Tuning a helical minibinder against a Vogesella ArgP/LysG regulator

An arginine stands out at this site, sitting in a loop just ahead of a helix rich in leucine and isoleucine. It belongs to the target, an ArgP/LysG family DNA-binding transcriptional regulator from Vogesella, which is paired here with a 64-residue minibinder. The structures and binding effects are plausible, but all are computed rather than measured.

Target sequence: MLDSKLLLTLASVIETNGFERAAAQLGITQSAVSQRIKQLESLLGQPLLIRSQPIEATSVGKTLLQHYKQIKMLELDLMQHLKPESRDGVLNILSIGADADSLSCWLIPALLPLMHQHDLQLRILPGEHLPDPATAQCPAHLCGWLSHNSSTIHGSQCLYLGDIHYQCVCTPAYLQRHFSDGIHAASLASAHAVVLHGQHARHALYLQQALSYTGDFPYSSVPTPEAMLTLIRAGLAYGLMPQEYLEHISQEAGLTTLAPPLSLPLYWHHWRAEPAIAKALGEALLSARQVRGDTLNHILTAIDARSD

Starting binder: SRIERMRRDLKGIARAVFRVYNEERARLGPEDEEEREELERAMEFAIEAFMRGAEAIHRLARAQ

Predicted complex (target, then binder):
């Protein structure tokens, strides 16, 4: 059985990035911190820390930390149920992984009702912090994450949230300047693209699948859809933009599509054992992505119709 | 009244059916295309039934 004192010590070393800082946080000596880490490593028969700068957990260390954090979230949830008034000043801190597209379009609005009902502190971590299923890497601080990959990691499951649709867009002037003779290998090799940071492979795959092009292409890499749109509107690039984002601006933007759309499935990954607040977060995301919410409201209105 | 109970009950059923639909839809992935199509067809039938139920309640309310 894993001792929570040892797990807390491991968490403290990682969070404070130091054995001495962890000792101060825990109110014990640095040698006691070292002994607890060694005891935990002996129990598991392998190292749990990589003594680098910053200090990092090994793969097994990350698994233990995620397990510990799930236990702490469940304990908080239980105390919230048993002593709701006594938790004054204790805040629900929820960390989730999300891509820039979801963040810019639908994610924050989907969470607003939950944030109004609870005193939440959100920590939204960008795509480079998402788990990589190929390495089975376990995210240490996330209660859930968005991904286009349905592959789960140990202890998690995923919910399909429908597809995200992308349009390949540019200005009409950009289209005339760079694609007047059509979209072909020479034009794609020279026309400047814009991609989201970390999404070069998505753009490359799109060109291969939609346009049968496997060569190199010039590109700028930016962190947000807003920055992408700025470059596109300036006539400096073409790029894949979320349809939902463009719907808010398309009547004002003067953009044109130049190639077929791209659809990617979107999944919410979450832990099987999760506290009520994390479950409510996932339900809010599912509700925001459902297709028939307006239909339900129409039915409810029809049932209430008066026959004055 | 009886009519108000019928309205309340039908609304409760509609909400429950939509909740189950969304849960089942979320469980089914893009690889379960035939199962998703069957779910959507069943849901279209349920939607039509709810609208006809609303119309029936309206007719019963007018008959009083």
């Amino acid at each position: 059985m894993l001792d929570s004192k040892l797990l807390l010590t491991l968490a403290s070393v990682i969070e404070t990035n130091g054995f001495e800082r962890a000792a101060a946080q825990l109110g014990i000596t640095q040698s006691a911190v070292s002994q607890r880490i060694k005891q935990l490593e002996s129990l598991l028969g392998q190292p749990l820390l990589i003594r680098s700068q910053p200090i990092e957990a090994t793969s097994v260390g990350k698994t233990l930390l995620q397990h510990y954090k799930q236990i702490k979230m469940l304990e908080l949830d239980l105390m919230q149920h048993l002593k709701p008034e006594s938790r004054d000043g204790v805040l629900n801190i929820l960390s989730i992984g999300a891509d820039a597209d979801s963040l810019s379009c639908w994610l924050i609005p989907a969470l607003l009702p939950l944030m109004h009902q609870h005193d939440l502190q959100l920590r939204i971590l960008p795509g480079e912090h998402l788990p990589d299923p190929a390495t089975a890497q376990c995210p240490a601080h996330l209660c859930g994450w968005l991904s286009h990959n349905s592959s789960t990691i140990h202890g998690s499951q995923c919910l399909y949230l429908g597809d995200i649709h992308y349009q390949c867009v540019c200005t009409p002037a950009y289209l005339q300047r760079h694609f007047s003779d059509g979209i072909h290998a020479a034009s794609l090799a020279s026309a400047h693209a814009v991609v989201l940071h970390g999404q070069h492979a998505r753009h490359a795959l799109y060109l291969q699948q939609a346009l049968s092009y496997t060569g190199d292409f010039p590109y700028s890499s930016v962190p947000t859809p807003e920055a992408m749109l700025t470059l596109i509107r300036a006539g400096l690039a073409y790029g894949l933009m979320p349809q939902e984002y463009l719907e808010h601006i398309s009547q004002e933007a003067g953009l044109t599509t130049l190639a077929p759309p791209l659809s990617l499935p979107l999944y919410w990954h979450h832990w099987r054992a999760e506290p009520a607040i994390a479950k409510a977060l996932g339900e809010a995301l599912l509700s925001a992505r459902q297709v028939r919410g307006d239909t339900l409201n129409h039915i409810l209105t029809a049932i209430d119709a008066r026959s004055d | 009244s009886r009519i108000e109970r019928m309205r309340r009950d039908l609304k409760g059923i509609a909400r429950a059916v939509f909740r189950v639909y969304n849960e089942e839809r979320a469980r089914l992935g893009p690889e379960d295309e035939e199962e998703r199509e069957e779910l959507e067809r069943a849901m279209e039938f349920a939607i039509e039934a709810f609208m006809r139920g609303a119309e029936a309640i309206h007719r019963l309310a007018r008959a009083q």

Initially, the binder's two helices cover target L296, I299, L300 and I303, while binder E40 and E44 form salt bridges with that arginine, R292. Each round mutates the best design so far.

In round 1, the R25M/F50T variant shows reduced predicted binding. R25 in binder helix 1 originally rests on target V291, and F50 in helix 2 on target I299. The variant cannot be placed reliably. A small, polar threonine may cover I299 poorly, but either mutation could be responsible.

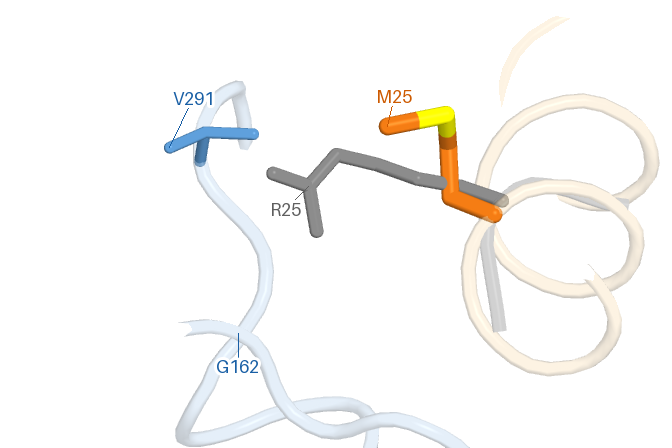
R25M near target G162 and V291, with the old side chain gray, the new one orange and target residues blue. Each close-up shows one of several predicted models, with close polar atoms joined by dashes; only those that persist from model to model count as bonds in the text.

In round 2, L10F with K11F is expected to weaken binding. Both original helix 1 residues touch target I303, and K11 also meets target L300 and pairs with D304. The new contacts are uncertain, but phenylalanine cannot keep that salt bridge, and the adjacent rings may crowd I303.

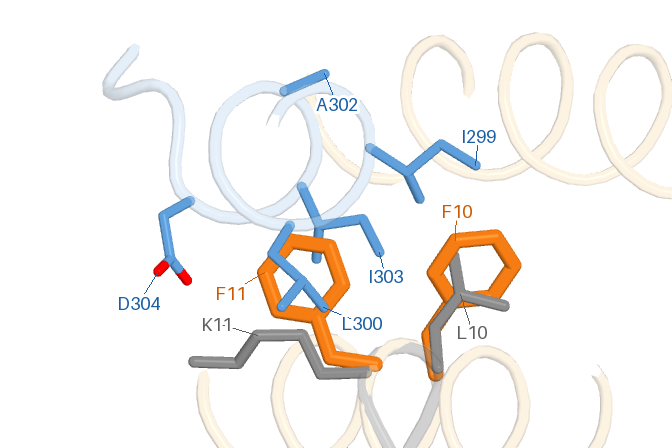
L10F and K11F overlaid on the earlier pose, beside target L300, I303 and D304.

The H58Y variant of round 3 loses predicted affinity. H58, late in helix 2, lies against target S307. Tyrosine may be too large there, though there is no dependable pose to confirm it.

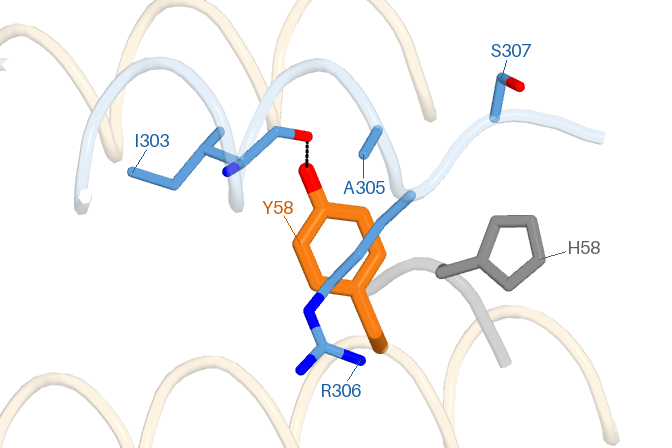
H58Y with target I303, A305, R306 and S307.

In round 4, the Y21W/P30W/R36L variant shows weaker modelled binding. Beforehand, Y21 leans on target R292, P30 in the binder's loop meets target Y267, and R36 grazes target Y160. The variant's placement is unclear. Added bulk or the loss of a loop-stiffening proline could be the cost.

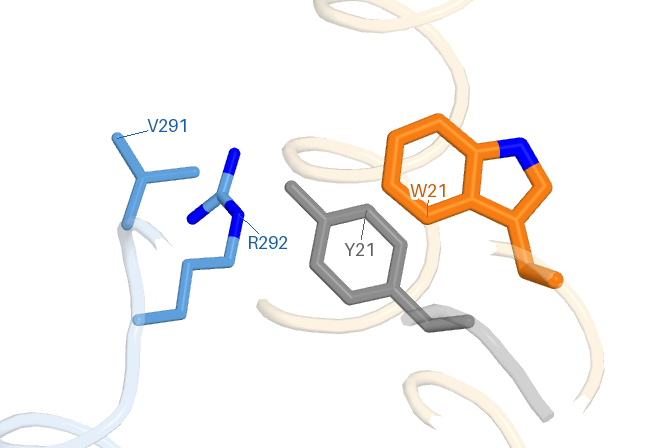
Y21W overlaid on the earlier pose, near target V291 and R292.

In round 5, I47V with R62L is expected to leave binding about as is, and neither is kept. In helix 2, the shorter valine still touches target T295 and I299 but no longer R292. Leucine reaches target S307, where R62 had no stable partner. These changes may be minor or may cancel.

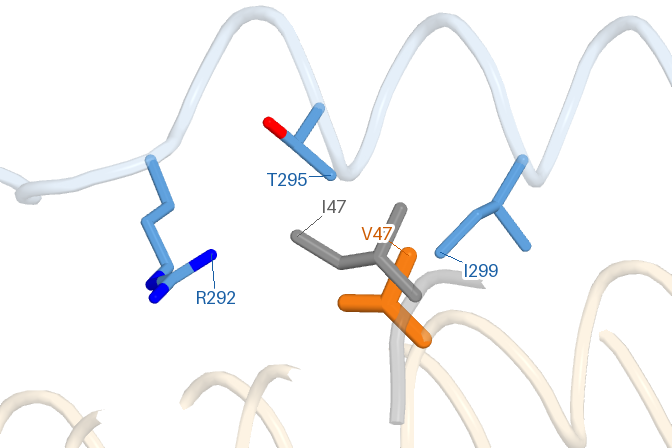
I47V with target R292, T295 and I299.

The R15Y/F50L variant of round 6 roughly keeps its predicted affinity and is not carried forward. In helix 1, tyrosine retains arginine's contact with target L300 and adds L296, while L50 takes over from phenylalanine on target I299. Similar hydrophobic coverage would fit the result, although one mutation could mask the other.

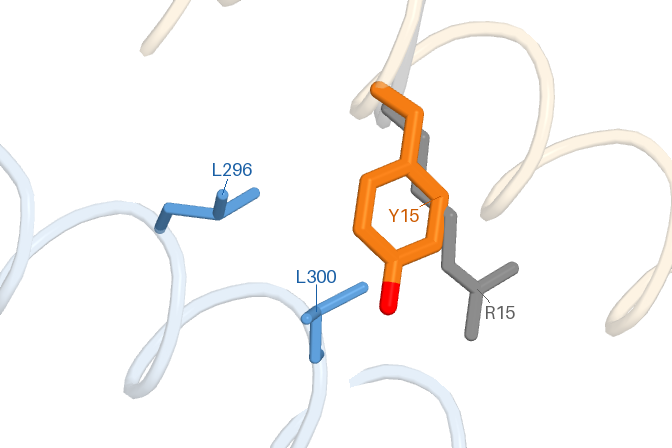
R15Y with target L296 and L300.

In round 7, M43Y shows reduced binding in the prediction. This helix 2 methionine lies along target R292. No trustworthy pose emerges for tyrosine, but a rigid ring may fit around the arginine less easily than a flexible chain.

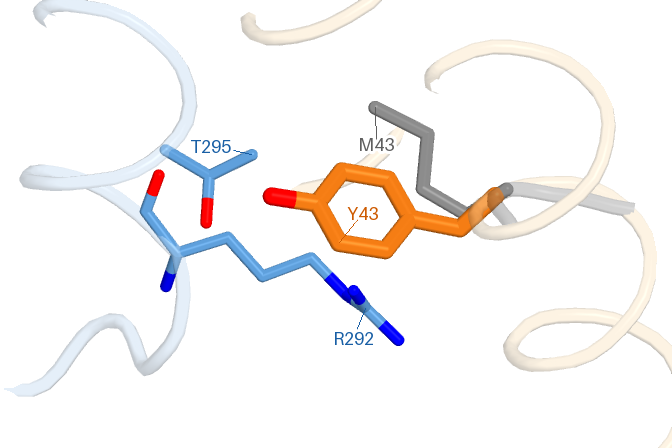
M43Y overlaid on the earlier pose, near target R292 and T295.

In round 8, A14E with Y21F is expected to weaken binding. A14 in helix 1 just brushes target L296, I299 and L300, a greasy setting for a carboxylate. Y21F removes a hydroxyl beside target R292. Burying a charge is a plausible penalty, but the new geometry is unresolved and neither mutation is tested alone.

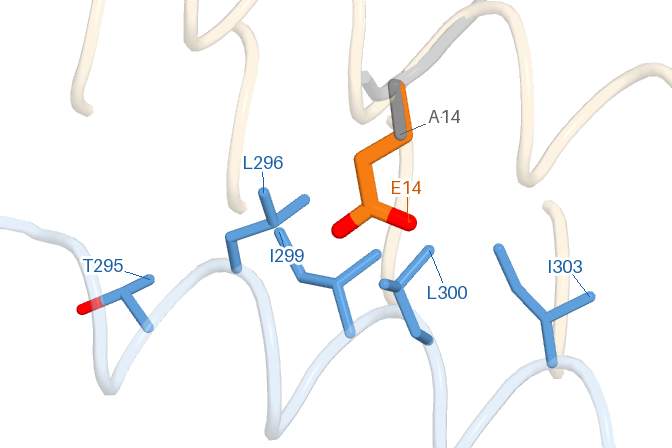
A14E overlaid on the earlier pose, facing target L296, I299 and L300.

The A26Y/A54L/R62S variant of round 9 loses computed affinity. A26 makes a backbone-to-backbone hydrogen bond with target Y160, A54 nestles against target A302 and I303, and R62 has no lasting contact. Larger residues may not fit where the alanines approach so closely, though the variant has no clear placement.

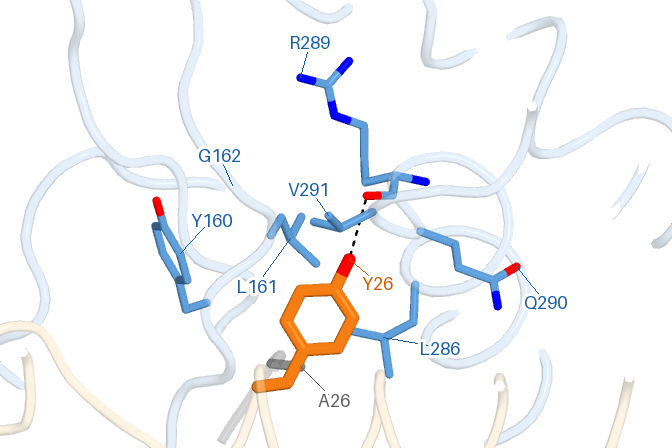
A26Y with target Y160, L286, Q290 and V291.

In round 10, R62H shows essentially unchanged predicted binding. Histidine gains a contact with target S307, as leucine did, which suggests that touching this residue is worth little. The starting binder remains the best design so far.

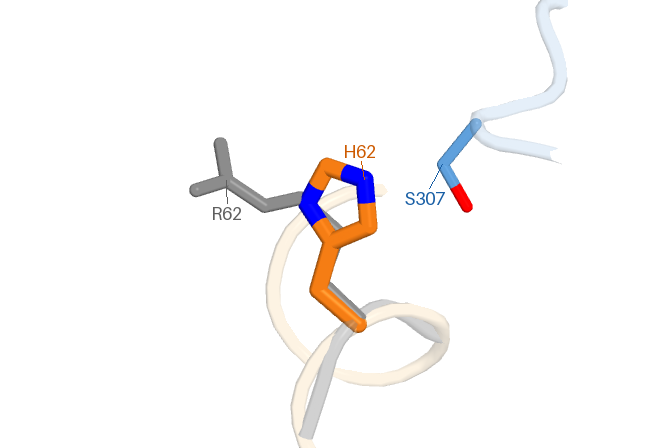
R62H beside target S307, with the old binder overlaid on the new pose.

In round 11, L28V, E44I and I47A together are expected to improve binding, and all are carried forward. Position 44 trades its salt bridge with target R292 for hydrophobic contact with target L159 and L286. A47 only skims target T295 and I299, and position 28 loses its faint touch on target Y160.

The binder also shifts. Its E48 meets target Q157 and L159 and hydrogen-bonds to H270, while its F18 leaves target R292. The smaller residue at 47 may allow this reseating, but no single mutation can be credited.

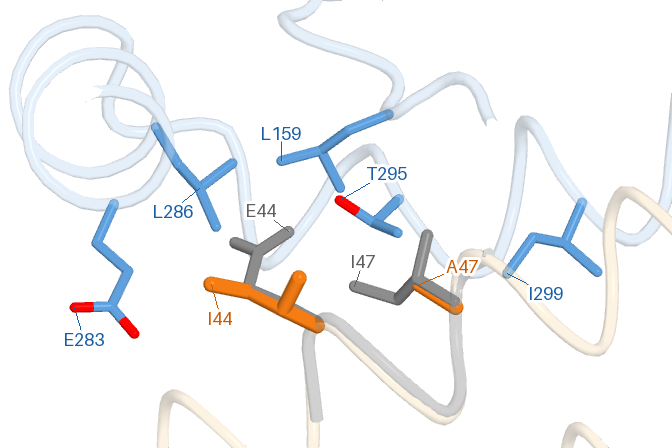
E44I and I47A in the new pose, with target L159, L286, T295 and I299.

The R15L/F18I/A54S variant of round 12 loses a great deal of predicted affinity. In the best design so far, R15 touches target L300, F18 spans target T295, L296 and I299, and A54 sits on target A302 and I303. The new contacts cannot be read reliably. Losing the broad ring and putting a hydroxyl against nonpolar residues could both hurt.

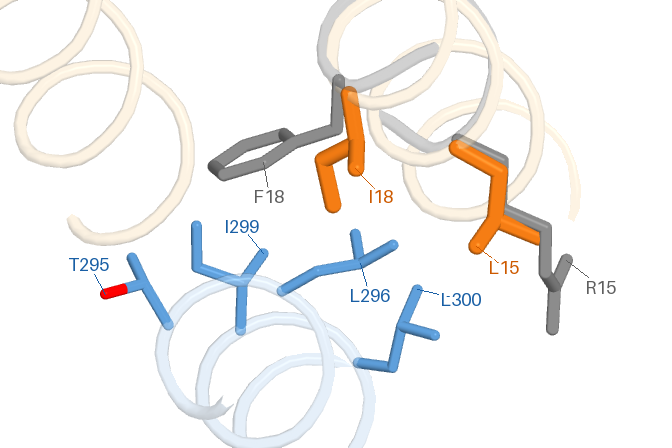
F18I and R15L overlaid on the earlier pose, with target T295, L296, I299 and L300.

In round 13, the K11R/E48R variant shows sharply reduced modelled binding. K11 had been lying across target L300 and I303 to pair with D304, and arginine keeps that charge but changes its shape. E48R reverses the charge of the hydrogen-bond partner of target H270. That looks like the harsher change, but without a settled pose it is only an inference.

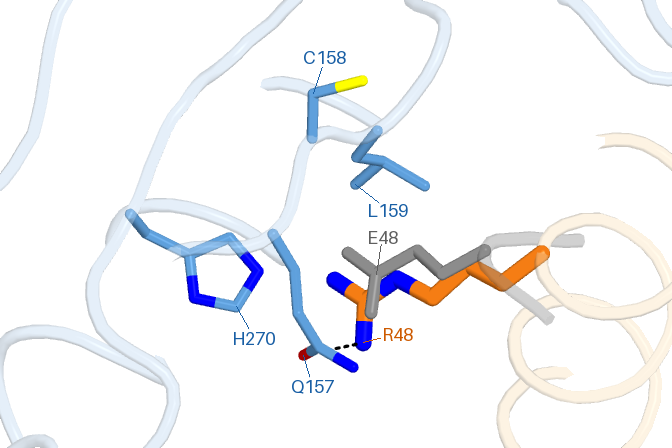
E48R with target Q157, C158, L159 and H270.

In round 14, R15I, R25Y and R62Q are expected to weaken binding. At this stage R15 contacts target L300, R62 contacts target S307, and R25 sits near the like charge of target R292. Removing that repulsion might seem helpful, so the old contacts do not explain the loss, and the new ones are uncertain.

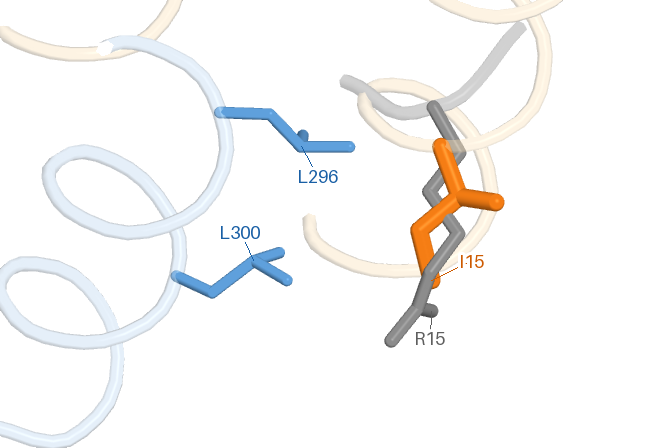
R15I with target L296 and L300.

The R41A/I44E variant of round 15 gains substantially in predicted affinity and becomes the best design so far. In helix 2, alanine drops R41's contact with target E283. The restored glutamate gives up target L159 and L286 and pairs with R292 again.

As the pose moves, binder E4 forms a salt bridge with target R306, binder R7 also touches R306, and F18 returns to target R292. Binder R25 moves clear of R292, and E48 leaves target Q157 and L159. Better charge pairing probably contributes, so round 11 may have improved despite E44I, though the share of R41A is unknown.

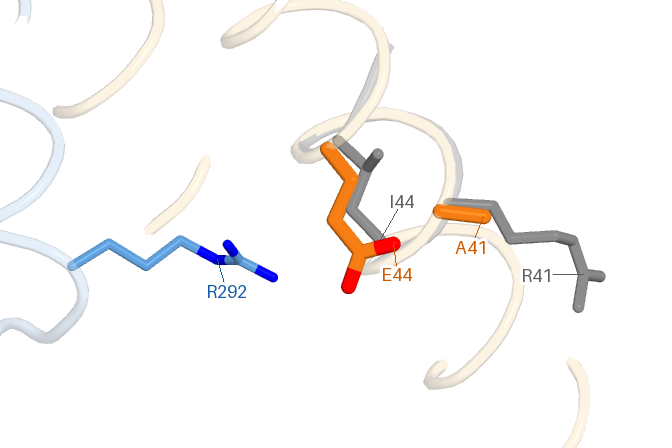
I44E and R41A in the new pose, with target R292.

In round 16, R15Y alone shows improved predicted binding and is kept. Where arginine lay on target L300, tyrosine reaches the strand residues Y160, D163 and P265 and hydrogen-bonds to D163. A ring tipped with a hydroxyl seems well suited to this aromatic, acidic and proline-bearing patch.

The binder shifts again, so K11 hydrogen-bonds to the backbone of target S150, F18 exchanges target T295 and I299 for Y160, and Y21 leaves target V291. In round 6 the same tyrosine faced the target helix and brought no net gain. Either the accompanying F50L or the different background could explain that.

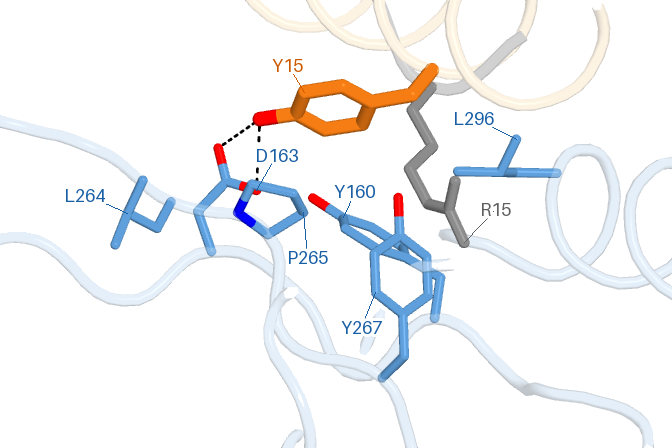
R15Y in the new pose, with target Y160, D163, P265 and Y267.

The round 16 design is the best overall. It carries R15Y, L28V, R41A and I47A, has a confidently modelled interface, and is predicted to bind far better than the start.

Final binder: SRIERMRRDLKGIAYAVFRVYNEERARVGPEDEEEREELEAAMEFAAEAFMRGAEAIHRLARAQ

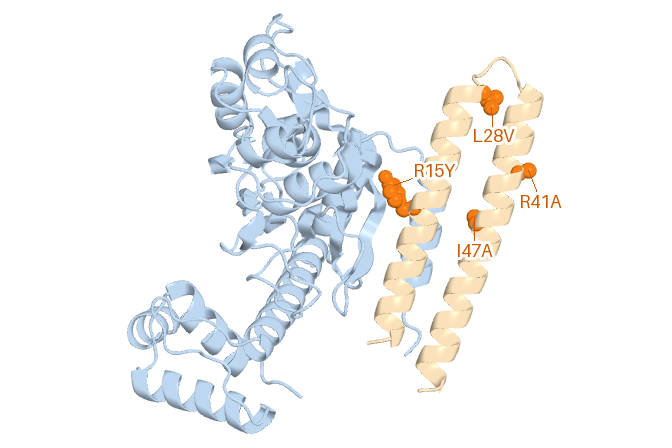
The whole final complex, with the target pale blue, the binder pale orange and side chains that differ from the start as orange spheres.

For this target, the predictions favor nonpolar cover along its L296 to I303 helix. Binder F18 lies on L296, F50 and M51 on I299, and L10 and a small A54 on I303. Around that core they favor complementary polar groups, with binder K11 paired to target D304, binder E4 to target R306, binder H58 bonded to the backbone of target A302, and binder Y15 reaching target D163 and its strand neighbors. Glutamate at 44 is favored together with alanine at 41, although its bridge to target R292 is not among the final model's contacts.

The predictions disfavor tyrosine at binder positions 43 and 58 and suggest little to gain at 62. More tentatively, because these mutations came in groups, they argue against a charge at 14, replacing K11 or F18, a larger or more polar residue at 54, threonine at 50, and a positive charge at 48.